Researcher: What surface does the binder cover? The target is a nucleotide-binding protein from Methanomicrobiales, or possibly one domain of it, and the binder is a 75-residue minibinder.

Target sequence: MAPDRNGNPHRVVILLDTNALLIPSRSGVDIFTGLLEMVGAFEPVVPAEVVSELHGLAQGRGKSAAAARFGLTLTSRCRILPKRDEEVPVDEIISLHAGELNCPVLTNDRQLKERLFEEGVPVIVLRNQKRLELIRK

Starting binder: SEAQIKKFERRLARFAKNSRQRIRQIEELVKELRRAIASGASEEEKENIRKNIVARILLIEEAALSLIDKARKLN

A model of the two together, with the target as the first chain:
Amino acid sequence: MAPDRNGNPHRVVILLDTNALLIPSRSGVDIFTGLLEMVGAFEPVVPAEVVSELHGLAQGRGKSAAAARFGLTLTSRCRILPKRDEEVPVDEIISLHAGELNCPVLTNDRQLKERLFEEGVPVIVLRNQKRLELIRK
Amino acid sequence: SEAQIKKFERRLARFAKNSRQRIRQIEELVKELRRAIASGASEEEKENIRKNIVARILLIEEAALSLIDKARKLN
Repeated sequence: MAPDRNGNPHRVVILLDTNALLIPSRSGVDIFTGLLEMVGAFEPVVPAEVVSELHGLAQGRGKSAAAARFGLTLTSRCRILPKRDEEVPVDEIISLHAGELNCPVLTNDRQLKERLFEEGVPVIVLRNQKRLELIRK
Repeated sequence: SEAQIKKFERRLARFAKNSRQRIRQIEELVKELRRAIASGASEEEKENIRKNIVARILLIEEAALSLIDKARKLN
């Protein structure tokens, strides 16, 4: 086993989608603090395609663009997963990364949750606009 | 249907692979907790390790619930 650079136990990897990165602006919930409380020290990861999606959303005016700009600042705290060559929708990119990393995904997007559940990928959701939880049936 | 059974077999294989990896990670974390206890680590450090162990067990549980759902629908 290669040692962790910090000498700490292995950290669970958690993939954040576009929806997850918009949570702090839309709900006031600090997802990093919430995840830390839930799982302990963890490694947040974001696909490059999600970063690109946020850049697109950030181009306009209004609350949605402002939320996207704040979401982009949050990505500086994450490891950015390399852009994939597959020409598929972002939801499928997320599924491919989560499968390869064997990691859960934080998202409240209904269609993505259903896809991930179908594929056996664990999902973390924001419940009642306050609490992050693993989906239980 | 044969198509459903083949798909379930792939899901089962993936579940087994993913769970084996998580169990290895849990085993490594248990060793880290043993070392932390022996070295007199803070309660905060030990709690962080425990949370990581629990998190991986819960990830196995959630994946199993998905597989249970699929097994019940085999036809």

Modeller: Its two helices lie across a patch made largely of target loops. The second helix covers the target's nonpolar Val12, Val39, Pro104, Pro122 and Leu134, while the first reaches His10, Asn102 and Glu118. All structures and outcomes here are computed, not measured in a lab.

Researcher: Is N52S positive, negative or null for affinity?

Modeller: Strongly negative, by prediction. The binder's Asn52, on the second helix, hydrogen-bonds to the backbone of target Val39 and Ala41. With serine, no reliable bound arrangement emerges, perhaps because the shorter side chain cannot bridge that stretch. The starting design stays as the parent sequence, the best so far.

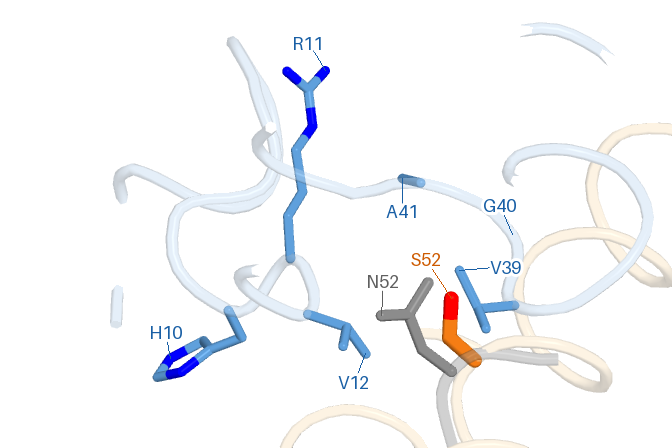
N52S near target Val39 and Ala41, with the old side chain gray, the new one orange and target residues blue. The close-ups each come from a single predicted structure, whose polar contacts are dashed; the text counts only contacts that most of the models share.

Researcher: What does R56Y do to affinity?

Modeller: It raises predicted affinity. The binder's Arg56, on the second helix, bonds to the target's Arg11 backbone and touches Val12. Tyrosine keeps both, adds a bond to the His10 backbone, and rests against His10 and Arg11. A neutral ring with a hydroxyl may suit this loop better than another positive charge. R56Y joins the parent sequence.

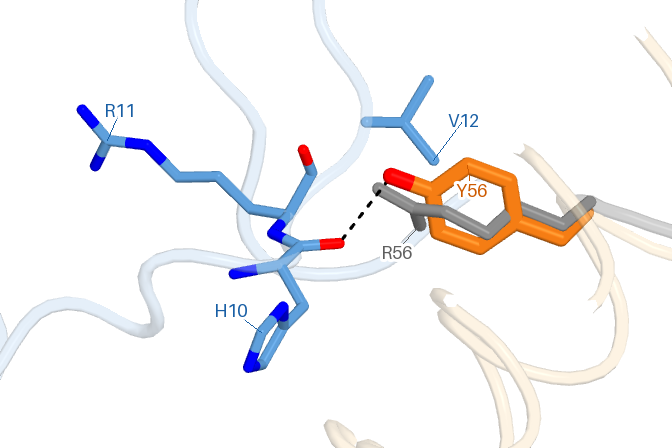
R56Y beside target His10, Arg11 and Val12.

Researcher: Briefly, what is the expected effect of L29I/K51N/Y56K/A63L?

Modeller: Binding is expected to diminish sharply, and the mutant has no dependable placement. In the parent sequence, Leu29 touches target His10, Lys51 bonds to the Glu37 backbone, and Ala63 grazes Gly120. Losing the Tyr56 ring is a plausible cause, but the mutations cannot be separated.

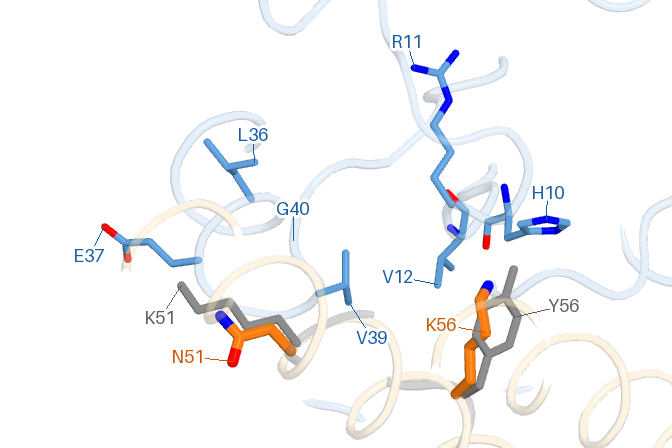
Y56K and K51N laid onto the parent's pose, near target His10, Arg11 and Glu37.

Researcher: Does Q25T/N48A/Y56F/L58Y bind worse than the parent sequence?

Modeller: Yes, far worse in the prediction. Phe56, lacking the hydroxyl, still touches target Arg11 and Val12 but loses the backbone bonds. Thr25 loses glutamine's bond to target His10, Ala48 lets go of Ala41, and Tyr58 meets Leu134 as leucine does. The lost hydrogen bonds may together explain the drop.

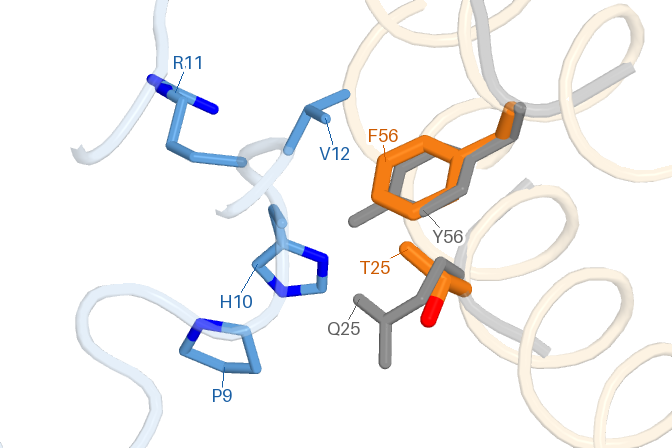
Y56F and Q25T beside target His10, Arg11 and Val12.

Researcher: How does N18Q/R22K/E28D/E61D compare with the parent sequence?

Modeller: It is predicted to bind comparably, so the parent stays. On the first helix, Gln18 and Lys22 still bond to target Asn102, though the bond from position 22 to its backbone goes, and Asp28 still touches His10. The shorter Asp61 loses the salt bridge to target Arg136, which suggests that pairing matters little.

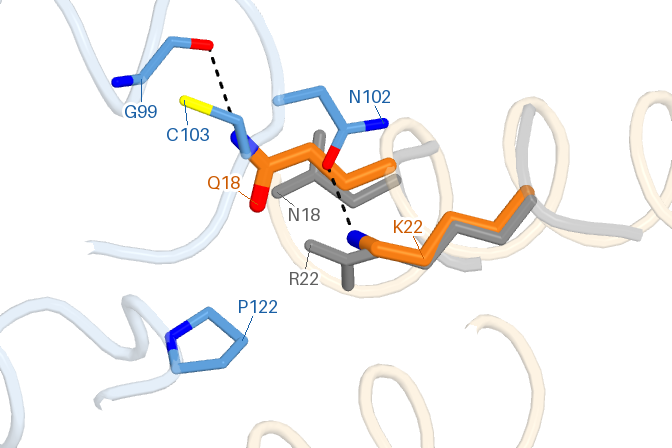
N18Q and R22K around target Asn102.

Researcher: How would you rate N48S for affinity?

Modeller: Most likely null, by prediction. The binder's Asn48, on the second helix, bonds to the target's Ala41 backbone, whereas serine bonds to Arg5 instead. One polar contact seems to replace another, and the mutation is not kept.

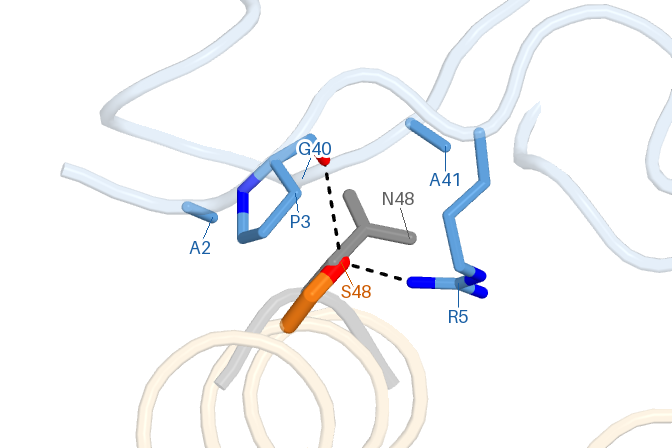
N48S near target Arg5 and Ala41.

Researcher: What does N52S do to affinity now that Tyr56 is present?

Modeller: It reduces predicted affinity. This time the complex holds, and Ser52 keeps the bonds to target Val39 but loses the one to Ala41. The binder's Tyr56 also stops resting on target His10. Asparagine's longer reach still seems useful, and it stays.

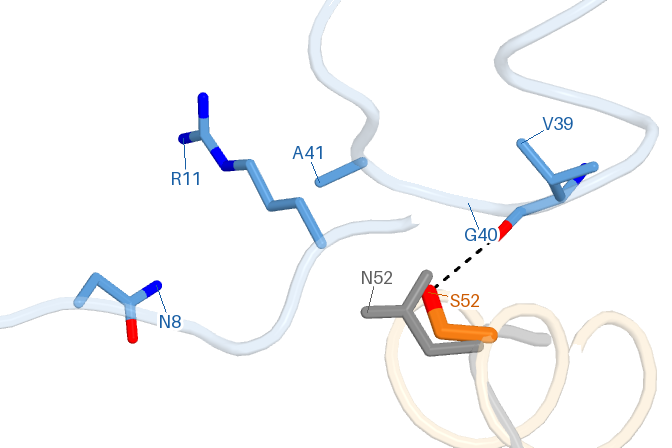
N52S beside target Val39, Gly40 and Ala41.

Researcher: What should I expect from Q25E/N48L/L59Y/K70A?

Modeller: Much weaker predicted binding. Tyr59 adds target Val12 to leucine's contacts, and Leu48 trades its hydrogen bond for contact with Leu36 and Gly40. Glu25 loses the bond to target His10, and the salt bridges from the binder's Lys70 and Arg11 to Glu118 both go. Polar losses may outweigh the added packing, though no single mutation can be blamed.

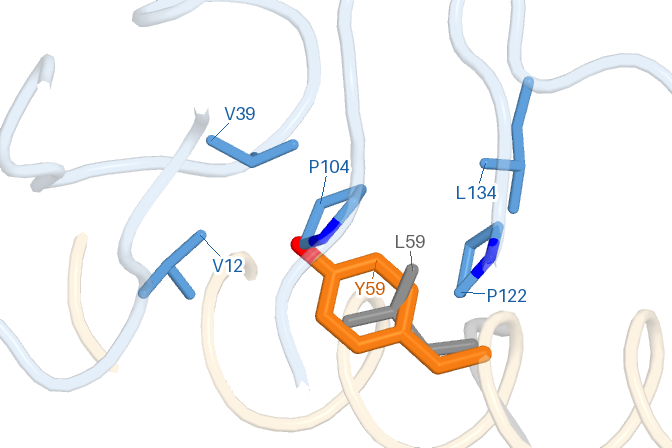
L59Y among target Val12, Pro104, Pro122 and Leu134.

Researcher: Is R14K/Y56K/L58W/L59T a worse binder than the parent sequence?

Modeller: Yes, it is predicted to be much worse, with no settled binding mode. The parent's Arg14 only brushes target Glu119, but Tyr56 holds the His10 loop, and Leu58 and Leu59 cover Leu134. Removing the ring at 56 while putting a bulky group at 58 and a small polar one at 59 plausibly disrupts the centre of the interface.

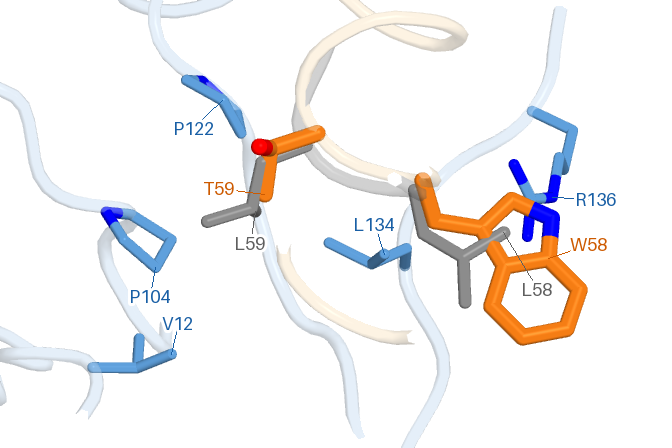
L59T and L58W laid onto the parent's pose, near target Pro104, Pro122 and Leu134.

Researcher: How does L59I alone compare?

Modeller: It is predicted to bind worse than the parent sequence. The binder's Leu59, on the second helix, sits against target Pro104, Pro122 and Leu134. Isoleucine keeps the prolines but misses Leu134, and the binder's Ser66 loses its hold on Phe117. Branching closer to the backbone probably fills this nonpolar patch less well.

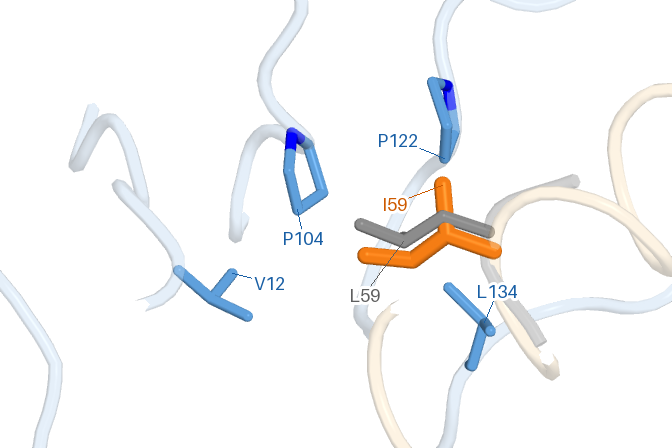
L59I near target Pro104, Pro122 and Leu134.

Researcher: Positive, negative or null for N18H/E28Q/N52M/L58I?

Modeller: The prediction is strongly negative, with no trustworthy complex. The parent's Asn18, Glu28 and Leu58 touch target Asn102, His10 and Leu134 respectively. Methionine cannot reproduce the side-chain hydrogen bonding of Asn52, which makes it a suspect, but the other mutations may contribute.

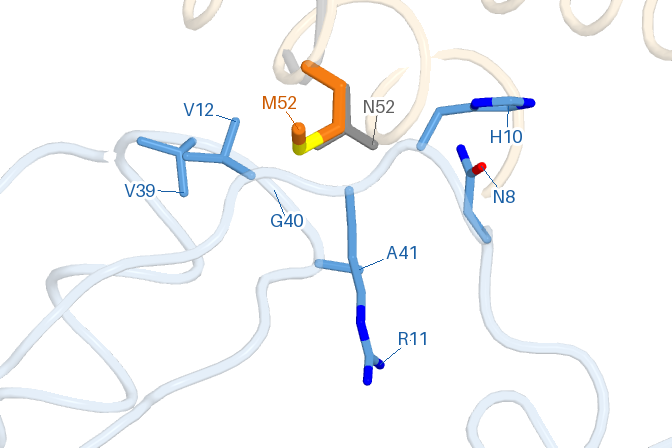
N52M laid onto the parent's pose, near target Val39, Gly40 and Ala41.

Researcher: What does L59F do to affinity?

Modeller: It raises it, as modelled. Phe59 keeps leucine's contacts with target Pro104, Pro122 and Leu134 and extends to Val12. The larger ring appears to fill the patch better, despite a few contacts lost elsewhere. Tyrosine reaches the same residues, so its poor mutant may reflect the hydroxyl or the accompanying mutations. L59F joins the parent sequence.

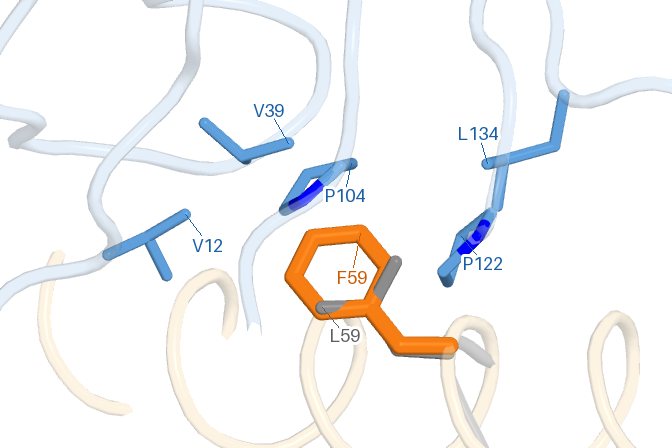
L59F among target Val12, Pro104, Pro122 and Leu134.

Researcher: In short, what is the expected effect of N52K?

Modeller: A large expected loss of binding. Asn52 now bonds to target Asn8 as well as the Val39 and Ala41 backbone, and touches Val12. Lysine retains only a touch on Val39, and the binder's Asn48 and Lys51 lose packing too. A long, charged side chain seems ill suited to this close approach.

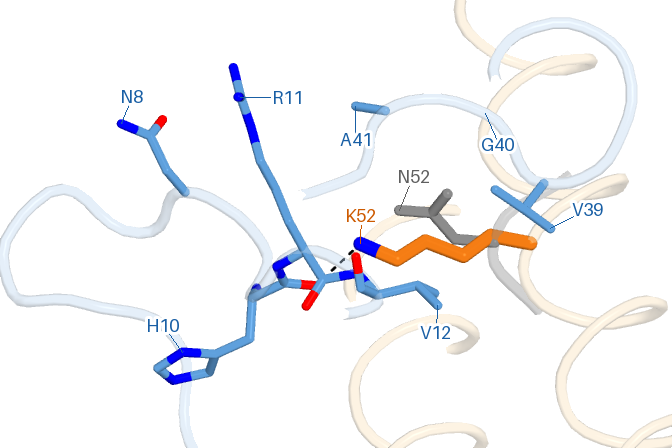
N52K near target Asn8, Val12, Val39 and Ala41.

Researcher: Does N48S/L58N/E62A/L65D bind worse than the parent sequence?

Modeller: No, it is predicted to bind better, and all four mutations, each on the second helix, are carried forward. Leu65 merely rests on target Arg136, whereas aspartate forms a salt bridge with it and bonds to the Lys137 backbone, suiting the basic end of that chain. Ala62 gives up glutamate's contacts with target Pro122, Val123 and Ile135 but keeps Leu134. Ser48 still bonds to Ala41, and Asn58 largely leaves Leu134. This mutant alone cannot apportion the credit.

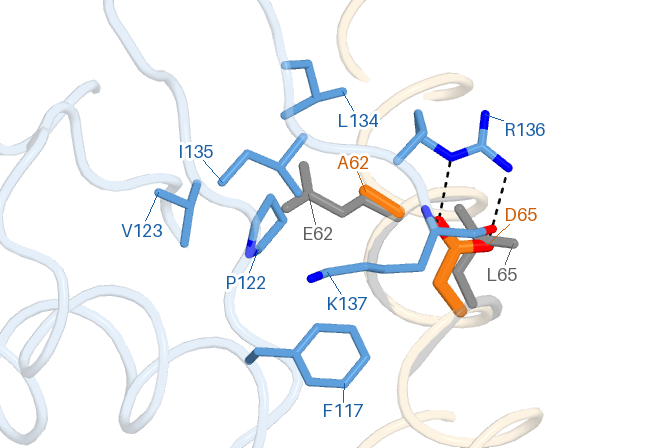
E62A and L65D near target Pro122, Leu134, Arg136 and Lys137.

Researcher: How does N52S compare on this parent sequence?

Modeller: It is predicted to bind comparably. Serine keeps the bonds to target Val39 while losing Ala41 and Val12. Those losses don't explain the new tolerance, though better support elsewhere may make the Ala41 bond dispensable. Asn52 stays.

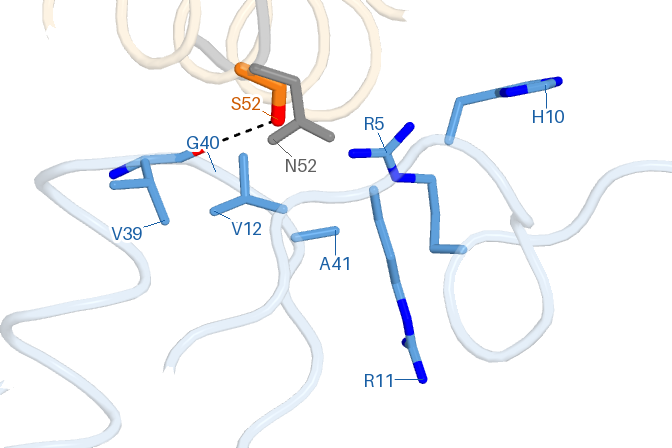
N52S near target Val12, Val39 and Ala41.

Researcher: How do you rate E61K for affinity?

Modeller: Probably null, as computed. The binder's Glu61 pairs with target Arg136, and lysine puts a like charge against it at no evident cost. As with the aspartate mutant, this salt bridge looks expendable, here perhaps because Asp65 also serves Arg136. The parent is unchanged.

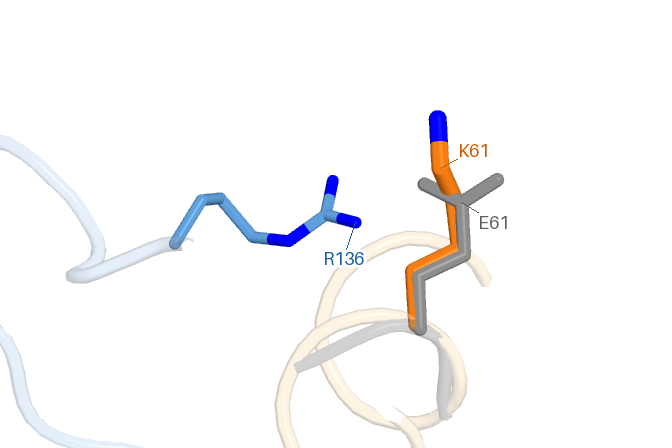
E61K beside target Arg136.

Researcher: What does A62E do to affinity?

Modeller: It reduces predicted affinity. The binder's Ala62 touches target Leu134. Restored glutamate reaches Pro122 and Ile135 and bonds to the Val123 backbone, but the binder's Asp65 loses its hold on Lys137. Extra contacts may not repay placing a charge on a largely nonpolar surface near another acid. This supports alanine as a contributor to the earlier gain.

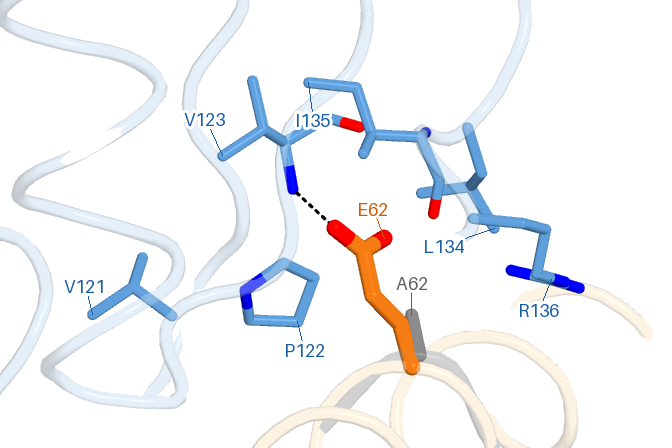
A62E near target Pro122, Val123, Leu134 and Ile135.

Researcher: Which design comes out best overall?

Modeller: The one carrying N48S/R56Y/L58N/L59F/E62A/L65D. It is predicted to bind far better than the starting design, with a confidently modelled interface.

Final binder: SEAQIKKFERRLARFAKNSRQRIRQIEELVKELRRAIASGASEEEKESIRKNIVAYINFIEAAADSLIDKARKLN

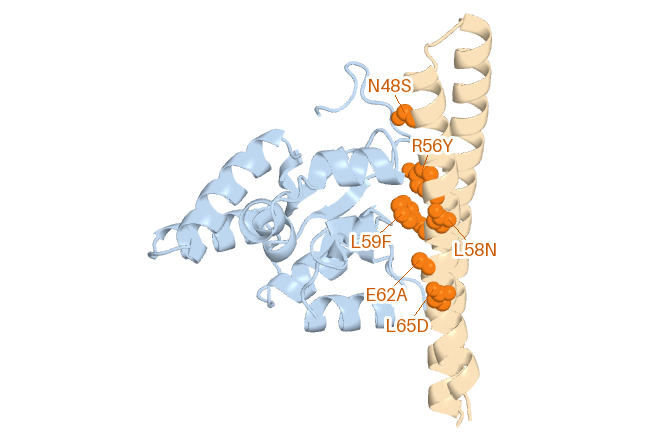
The whole final complex, with the target pale blue, the binder pale orange and side chains that differ from the start as orange spheres.

Researcher: So what does this target want from a binder?

Modeller: The predictions favor an interface carried by the second helix. They favor tyrosine at binder position 56, bonding to the backbone of target His10 and Arg11, and phenylalanine at 59, spanning Val12, Pro104, Pro122 and Leu134. Position 52 suits a compact polar residue facing the target's Val39 and Ala41 backbone, with asparagine safest and serine tolerated only in the most developed design. Alanine is preferred at 62. Aspartate at 65 complements target Arg136 and Lys137, although its benefit is never isolated.

Binder positions 48 and 61 look permissive, as do conservative changes at 18, 22 and 28. The predictions argue against lysine at 52, isoleucine at 59 and glutamate at 62. Less certainly, since the evidence comes from combined mutations, they also disfavor replacing Tyr56 or giving up the polar contacts with target His10 and Glu118.